# Mutating a nanobody against a bacterial DUF5615 protein

The target is a bacterial DUF5615 domain-containing protein: MTIRLYLDEDVRPLLATVLRSRGYDVLTAAEAGRTGEPDLNQLEYAASEGRAFVTHNIRDFQRLAKEYGQQGLRHGGIVFAPQMPFKDLLRLTLRMLSQVGEEAFQDRVEWLTRFHG

The starting nanobody, numbered sequentially rather than by an antibody scheme: QVQLVESGGGLVQAGGSLRLSCAASGSVSSNDEMGWYRQAPGKQRELVATIVEDDYTLYADSVKGRFTISRDNAKNTVYLQMNSLKPEDTAVYYCRHWSNSRGRIGDYWGQGTQVTVSS

The predicted pose of the binder on its target:
Amino acid sequence: MTIRLYLDEDVRPLLATVLRSRGYDVLTAAEAGRTGEPDLNQLEYAASEGRAFVTHNIRDFQRLAKEYGQQGLRHGGIVFAPQMPFKDLLRLTLRMLSQVGEEAFQDRVEWLTRFHG
Amino acid sequence: QVQLVESGGGLVQAGGSLRLSCAASGSVSSNDEMGWYRQAPGKQRELVATIVEDDYTLYADSVKGRFTISRDNAKNTVYLQMNSLKPEDTAVYYCRHWSNSRGRIGDYWGQGTQVTVSS
């Protein structure tokens, strides 16, 4: 089963558009009507939907991911993406989606750059 | 704050051409995502074309080869050149500007401009 994604509002919409054109299941915070909601609510929503959460907001979500793990809470995975040119963002995200399945990605916390190749 | 003003819509015969313009007020950067979406009556809004970093473009399959998106950074303006127009291109066309400036997210839409293609 392929990872389904939930993109934080700080991730450019074009990523979702291109990934969907490739057949991946991707939802953005804006499309879910959740722009501006607190960081915890974004993570909780992604988890409730079984989606891996992708964000550029590393500091805040590293803290939340640690708290989630300490409380024994489950999530569909969290992906930290540094700011990078769109072509790199797309390439690494596609590589991640091709290398790891949804079940294996549950509760994982990963840097997108791990998927260099 | 960014305000977007679309222009260039109108009524045109099938096979004709139109050029839409979207002028952005305020500061914009080349890494901002700008694009055109359209919504026909009774249909969901759909992406038509988008441009990022001045050189990455994406087009809906239905418009490839007929429409061209371009950007004039000196005028803070994005254009959609629409050639070989078909009646199914009839819709309200919306400009979108999305930006991430050091975590400050902007996501702005224009008011829309009507394009009507008659047979």

Every structure and outcome here comes from a computational prediction of the interface, and none has been confirmed by experiment.

## 1. What does p.Glu33Trp do in CDR1?

It is predicted to be strongly deleterious, so the starting design remains the incumbent, the best so far. The nanobody's Glu33 forms a salt bridge with target Arg12, rests against Pro13 and Leu14, and hydrogen bonds to the Leu14 backbone. Tryptophan is much bulkier and lacks the carboxylate, which may be why the variant cannot be placed reliably on the target.

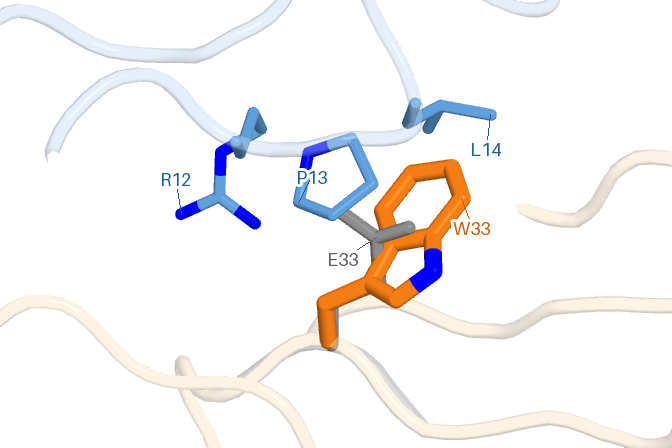
p.Glu33Trp overlaid on the incumbent's pose, with the old side chain gray, the new one orange, and target Arg12, Pro13 and Leu14 blue. Only one of the repeated predictions is pictured each time, with dashes for its possible hydrogen bonds; the text counts only contacts that most of the models share.

## 2. How does p.Asn100Val fare in CDR3?

This mutation is predicted to be deleterious and is dropped. Asn100 hydrogen bonds to the backbone of Asp10, in a target loop. Valine has no polar side-chain group and finds no lasting contact, so the missing bond is the likely cost.

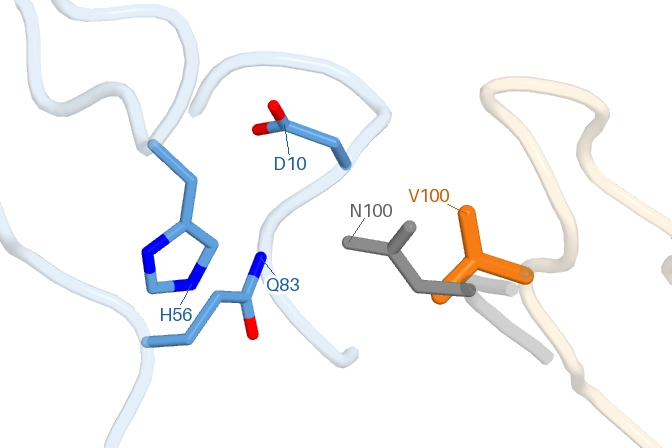
p.Asn100Val beside target Asp10, His56 and Gln83.

## 3. What follows from p.Glu53Asp in CDR2?

The change is predicted to be beneficial, and the variant becomes the incumbent. Aspartate keeps glutamate's charge and its hydrogen bond to the backbone of target Phe86, with a side chain one carbon shorter. Nearby, the nanobody's Val52 now meets Phe86, and its Asp55 gains a salt bridge with target Lys87. The shorter reach may draw CDR2 closer to this helix.

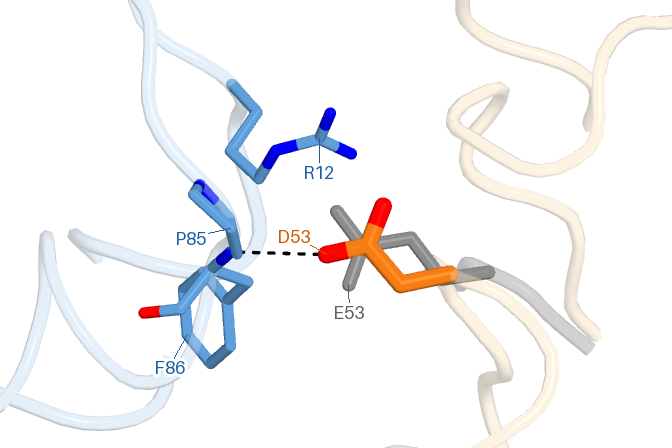
p.Glu53Asp with target Arg12, Pro85 and Phe86.

## 4. What happens with p.Glu33Phe/p.Tyr56Arg/p.Leu58Ile?

The combination is predicted to be strongly deleterious, with no dependable pose. In the incumbent's CDR2, Tyr56 lies against target Leu14, Phe86, Lys87 and Leu90, while Leu58 covers Leu14 and Thr17. Arginine would bring positive charge to a largely hydrophobic patch beside a lysine, and phenylalanine cannot make Glu33's polar bonds. Either could matter, but the mutations are not tested separately.

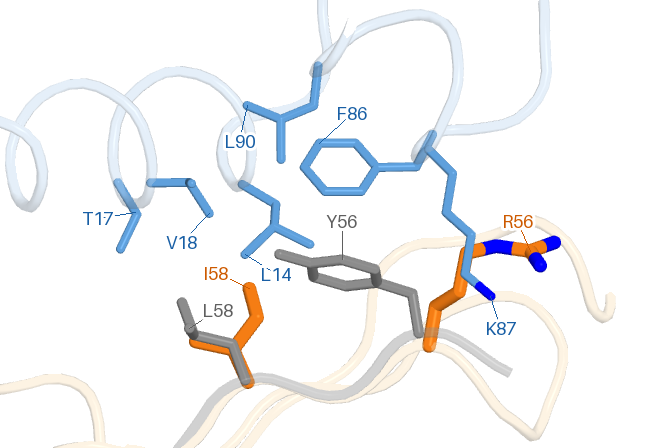
p.Tyr56Arg/p.Leu58Ile superimposed on the incumbent's pose, near target Leu14, Thr17, Phe86 and Lys87.

## 5. How does p.Asn31Gln/p.Glu33Met/p.Tyr56Ile compare?

It is predicted to be strongly deleterious, and its position on the target is uncertain. The mutations alter Asn31, which has a backbone hydrogen bond to target Arg12, and remove both the Glu33 carboxylate and the Tyr56 ring. Every variant that replaces Glu33 has now lost its pose, which suggests a shared cause, though the other changes may contribute.

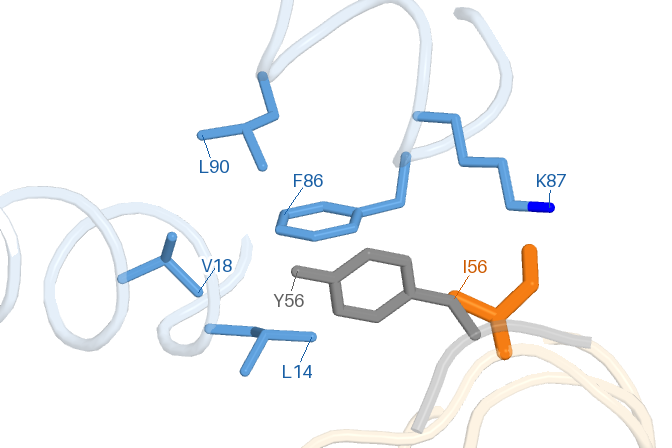
p.Tyr56Ile laid onto the incumbent's pose, among target Leu14, Phe86, Lys87 and Leu90.

## 6. What is the effect of p.Trp98Phe in CDR3?

The smaller ring is predicted to be deleterious. Like tryptophan, phenylalanine lies along target Asp10, Val11, Arg12 and Pro13, where a loop runs into a helix. Meanwhile, Arg12 switches its salt bridge from the nanobody's Glu33 to Asp53. These contacts do not clearly explain the result, although phenylalanine may cover the same stretch less fully.

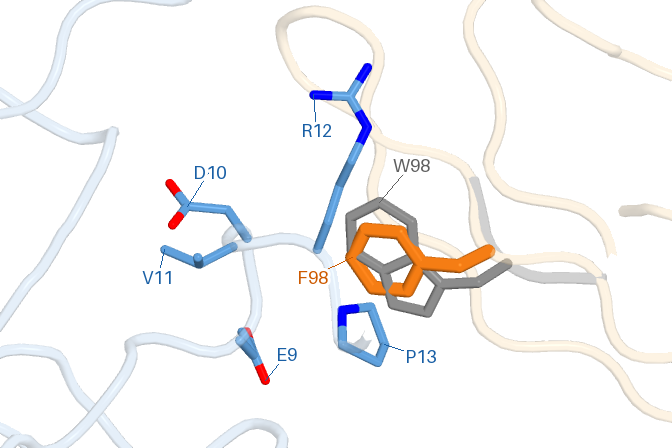
p.Trp98Phe against the target stretch from Glu9 to Pro13.

## 7. Where does p.Asn31Asp/p.Tyr56Phe/p.Trp98Tyr lead?

Together, these mutations are predicted to be strongly deleterious. Asp31 preserves the backbone bond to target Arg12, and Phe56 keeps its hydrophobic partners while giving up Lys87. Tyr98 no longer reaches target Asp10 or Val11, and the nanobody's Glu33 loses its Pro13 contact and its bond to the Leu14 backbone. A looser fit around this loop and helix is plausible, though no single mutation can be blamed.

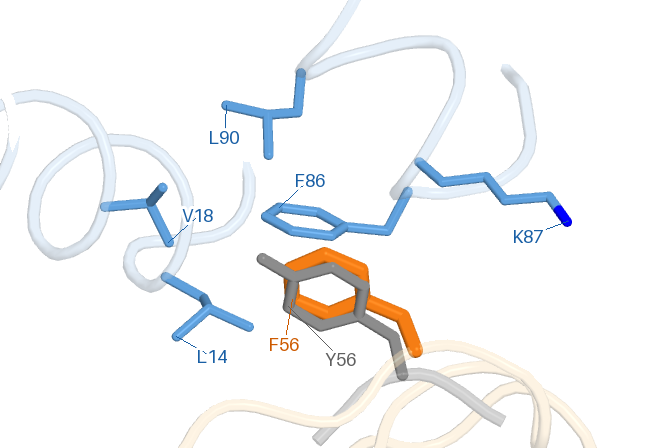
p.Tyr56Phe with target Leu14, Val18, Phe86, Lys87 and Leu90.

## 8. What comes of p.Asp53Ser/p.Tyr56Leu/p.Trp98Tyr?

This variant is predicted to be strongly deleterious. Ser53 loses the bond to the target's Phe86 backbone and only grazes Arg12, Leu56 retains just Phe86, and Tyr98 again covers only Arg12 and Pro13. In CDR1, Asn31 and Glu33 lose their hydrogen bonds too. With contacts thinning in every CDR, the cost may be cumulative.

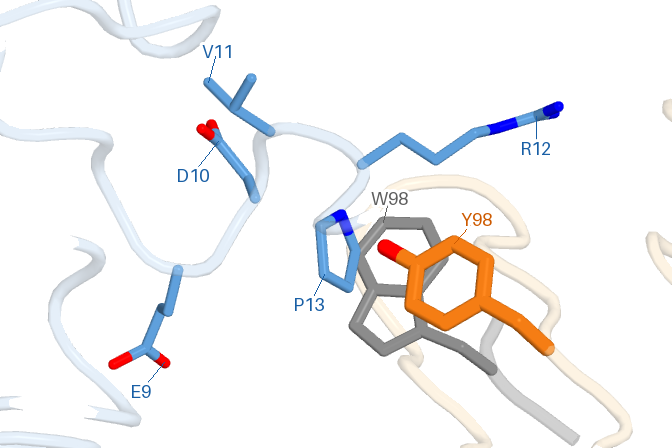
p.Trp98Tyr alongside target residues Glu9 to Pro13.

## 9. What does p.Asp32His/p.Tyr56Phe/p.Ile105Thr change?

The set is predicted to be strongly deleterious. Position 32 in CDR1 only brushes target Arg12 with either side chain. Phe56 holds Phe86 and Lys87 but loses Leu14 and Leu90. In CDR3, Ile105 sits against target Glu9 and Asp10, whereas the smaller threonine merely skims Glu9 and Thr35. Reduced packing probably matters, but each mutation's share is unknown.

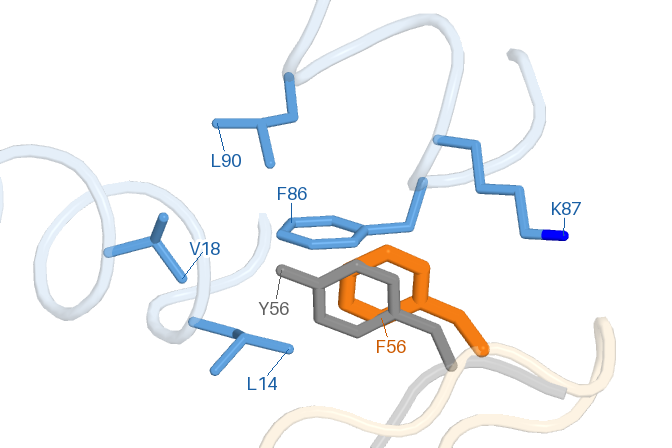
p.Tyr56Phe amid target Leu14, Val18, Phe86, Lys87 and Leu90.

## 10. How does p.Tyr56Leu fare alone?

It is predicted to be beneficial and joins Asp53 in the new incumbent. The contacts offer little explanation, since leucine surrenders tyrosine's broad packing and hardly reaches target Phe86. Elsewhere, framework Leu47 gains contact with target Thr17, while Arg12 leaves the nanobody's Asn31 and Glu33 for a salt bridge with Asp53. That pairing with Glu33 therefore appears dispensable. Leu56 also features in variant 8, a reminder that a combination says little about each member.

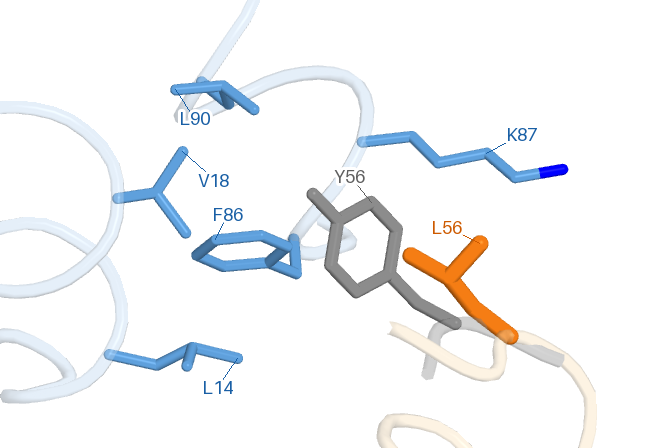
p.Tyr56Leu facing target Leu14, Val18, Phe86, Lys87 and Leu90.

## 11. What does p.Trp98Tyr do by itself?

On its own, it is predicted to be deleterious, so Trp98 stays. Tyrosine keeps target Arg12 and Pro13 but loses Asp10 and Val11, and the nanobody's Ile105 also parts from Asp10. Tryptophan's fused rings seem to span this loop in a way that a single ring with a hydroxyl cannot.

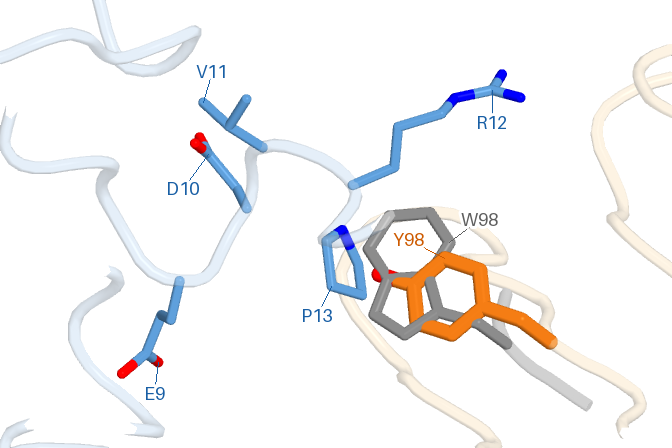
p.Trp98Tyr next to target Glu9, Asp10, Val11, Arg12 and Pro13.

## 12. What happens with p.Val52Ala/p.Leu56Phe/p.Leu58Tyr?

These CDR2 mutations are predicted to be beneficial, and all pass into the incumbent. Where Leu56 hardly meets the target, Phe56 nestles between two helices, touching Leu14 and Val18 on one and Phe86, Lys87 and Leu90 on the other. Tyr58 extends leucine's contact with Leu14 to Thr17, Val18 and Ser21. Ala52 keeps Phe86 but gives up Leu14.

The nanobody's Glu33 also regains Pro13 and its bond to the Leu14 backbone, and Asp54 picks up target Pro85, although Asp53 loses its bond to Phe86. The rings plausibly fill this largely hydrophobic surface while alanine makes room, but the credit belongs to the set.

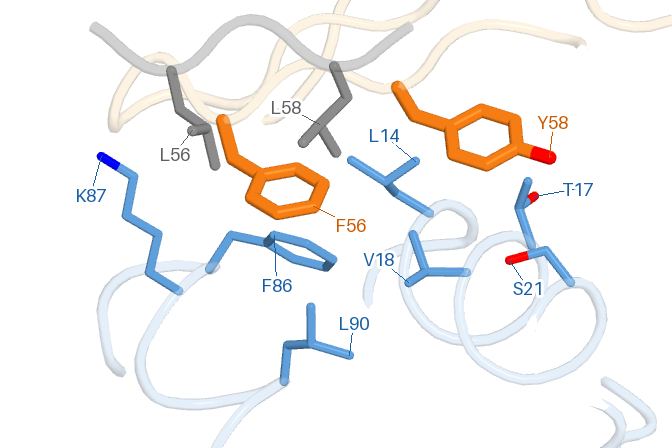
p.Leu56Phe/p.Leu58Tyr with target Leu14, Thr17, Val18, Ser21, Phe86, Lys87 and Leu90.

## 13. How does p.Asp54Tyr/p.Phe56Glu/p.Tyr58Phe compare?

It is predicted to be strongly deleterious. The incumbent's Asp54 fits against target Pro85, Phe86 and Lys87 and hydrogen bonds to the backbone of Phe86 and Lys87, whereas Tyr54 keeps only Pro85. Glu56 touches just Lys87, and Phe58 loses Ser21. The missing backbone bonds and a charge ill suited to the hydrophobic patch are both likely contributors.

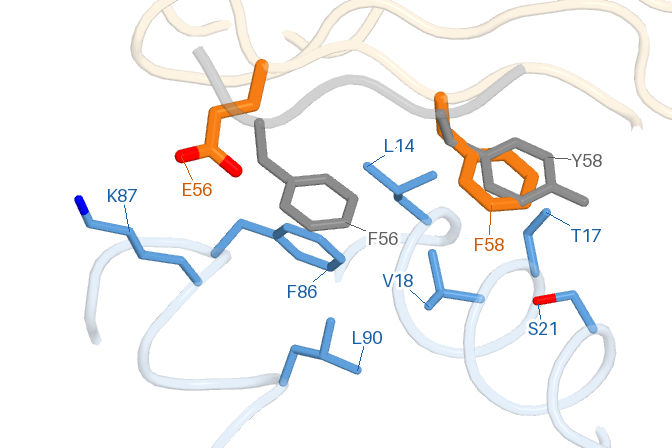
p.Phe56Glu/p.Tyr58Phe near target Leu14, Val18, Ser21, Phe86 and Lys87.

## 14. What is the effect of p.Tyr58Gly?

Removing this side chain is predicted to be strongly deleterious. Tyr58 follows the target helix from Leu14 to Ser21, but glycine makes only glancing contact with Leu14, and the nanobody's Phe56 loses that residue as well. Glycine probably leaves the helix face uncovered and may also make CDR2 more flexible.

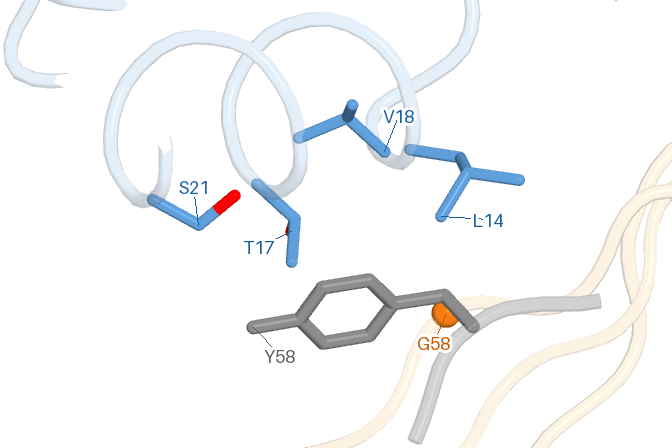
p.Tyr58Gly opposite target Leu14, Thr17, Val18 and Ser21.

## 15. What follows from p.Trp98Val?

Valine here is predicted to be strongly deleterious. Of the target stretch from Asp10 to Pro13, it reaches only Pro13. The nanobody's Glu33 loses Pro13 and its backbone bond to Leu14, and Phe56 slips off Leu14. Given the milder losses with phenylalanine or tyrosine alone, position 98 seems to need a broad aromatic surface.

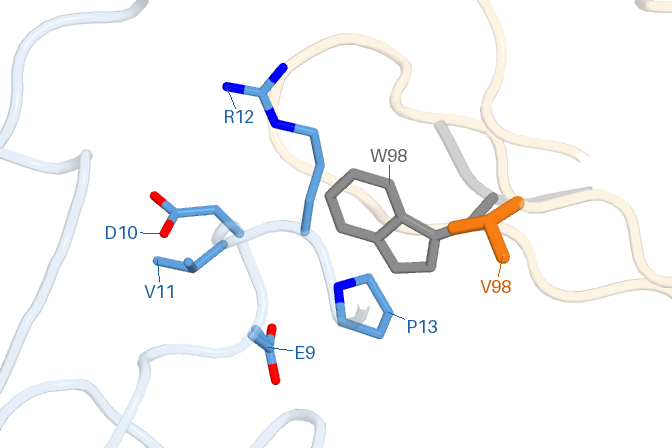
p.Trp98Val beside target residues Glu9 to Pro13.

## 16. Where does p.Asp53Phe/p.Phe56Ile/p.Trp98Tyr lead?

The variant is predicted to be strongly deleterious and settles into no reliable pose. It removes the charge that pairs Asp53 with target Arg12, the Phe56 ring between the helices, and the Trp98 surface along the loop. Tyr98 is already unfavorable alone, and the other mutations may compound that loss.

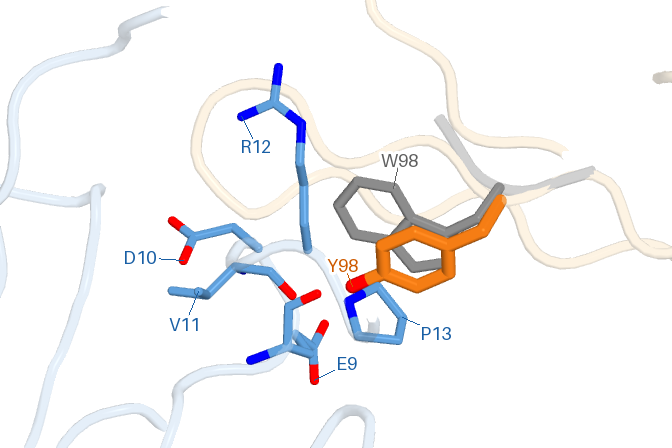
p.Trp98Tyr overlaid on the incumbent's pose, with target Glu9 to Pro13.

## 17. What does p.Tyr58Asn do?

It is predicted to be neutral, and the incumbent keeps Tyr58. Asparagine still meets target Leu14 and Val18 but loses Thr17 and Ser21. The nanobody's Phe56 loses Leu14, as it does with Gly58, so that loss alone is unlikely to explain the glycine result. Position 58 apparently needs a side chain against the helix, though not necessarily a ring.

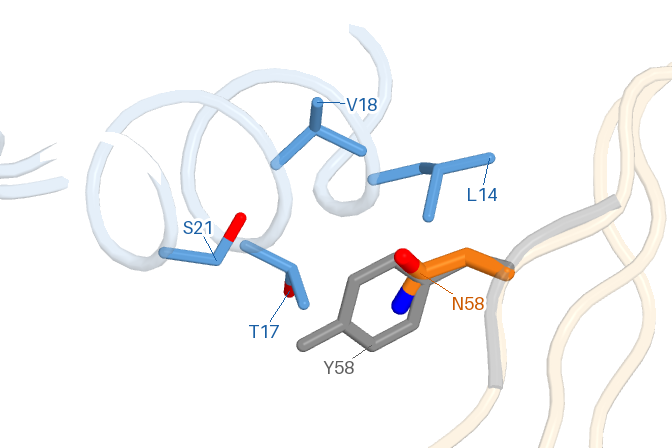
p.Tyr58Asn facing target Leu14, Thr17, Val18 and Ser21.

## 18. How does p.Asp54Tyr fare alone?

This mutation is predicted to be deleterious. Tyrosine stays against target Pro85 but forfeits the packing and backbone bonds at Phe86 and Lys87. The nanobody's Asp53 takes up a bond to Phe86, while Ala52 loses Phe86 and Phe56 loses Val18. A small carboxylate suits the exposed backbone NH groups at the start of a helix, which is probably what Asp54 offers here.

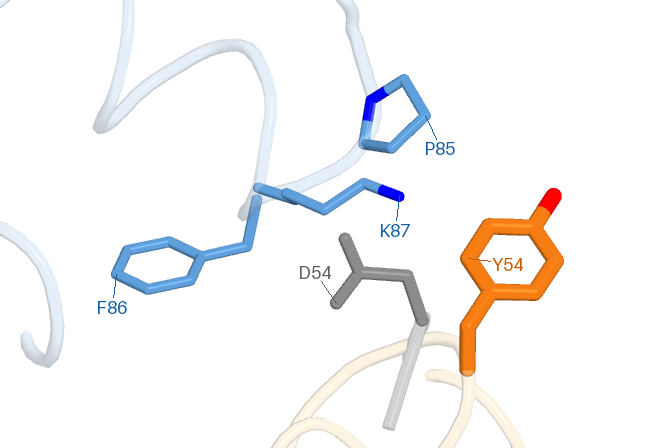
p.Asp54Tyr with target Pro85, Phe86 and Lys87.

## 19. What comes of p.Ala52Pro/p.Phe56Val/p.Tyr58Phe?

The combination is predicted to be strongly deleterious, leaving the incumbent in place. Pro52 contacts target Leu14 instead of Phe86, Val56 has no consistent partner, and Phe58 loses Ser21. The nanobody's Asp54 also lets go of target Lys87. Vacating the hydrophobic patch and constraining CDR2 with proline could both contribute.

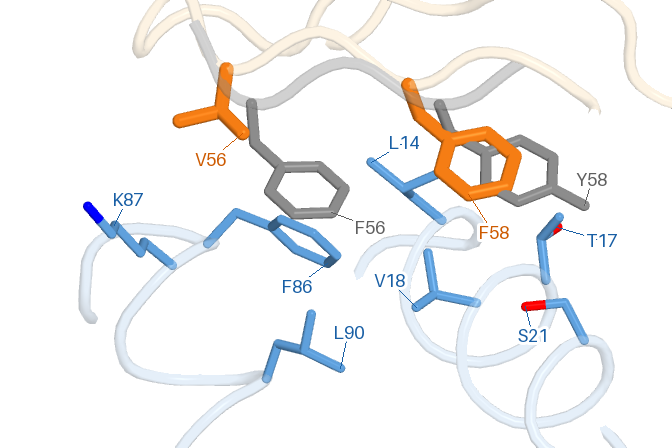
p.Phe56Val/p.Tyr58Phe among target Leu14, Val18, Ser21, Phe86 and Lys87.

## What does this target want from a binder?

The best design overall is variant 12, which carries p.Val52Ala/p.Glu53Asp/p.Tyr56Phe/p.Leu58Tyr relative to the start. Its interface is modelled with confidence and is predicted to be far better than the original.

Its sequence is: QVQLVESGGGLVQAGGSLRLSCAASGSVSSNDEMGWYRQAPGKQRELVATIADDDFTYYADSVKGRFTISRDNAKNTVYLQMNSLKPEDTAVYYCRHWSNSRGRIGDYWGQGTQVTVSS

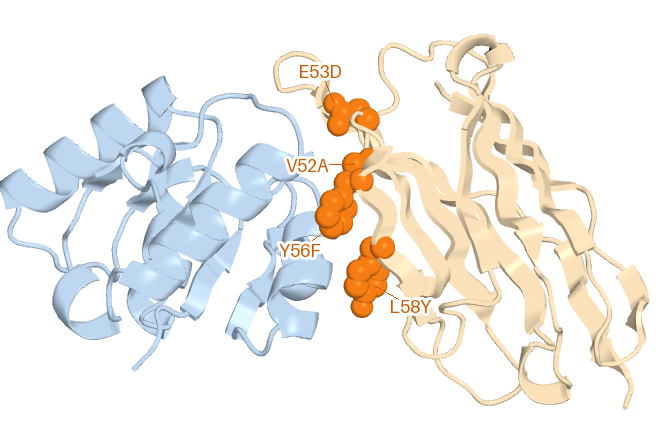
The whole final complex, with the target pale blue, the nanobody pale orange, and side chains that differ from the start as orange spheres.

Along the target's Glu9 to Pro13 stretch, the predictions favor tryptophan at nanobody position 98 and a hydrogen-bonding side chain such as asparagine at 100, with Ile105 packed alongside. They also favor acidic residues near the starts of the target helices: Glu33 for the Leu14 backbone, Asp54 for the Phe86 and Lys87 backbone, and the short Asp53, which pairs with Arg12.

Across the helices, the favored arrangement is a small Ala52, a hydrophobic Phe56 and Tyr58, supported as a group. Position 58 accepts asparagine about as well as tyrosine. Position 56 seems to depend on its neighbors, since leucine improves on tyrosine there despite making little contact.

The predictions argue against shrinking Trp98, putting valine at 100, stripping position 58 to glycine, or swapping Glu33 or Asp54 for bulky, uncharged residues. Charged or beta-branched side chains at 56 also look best avoided, though that evidence comes only from variants with several mutations.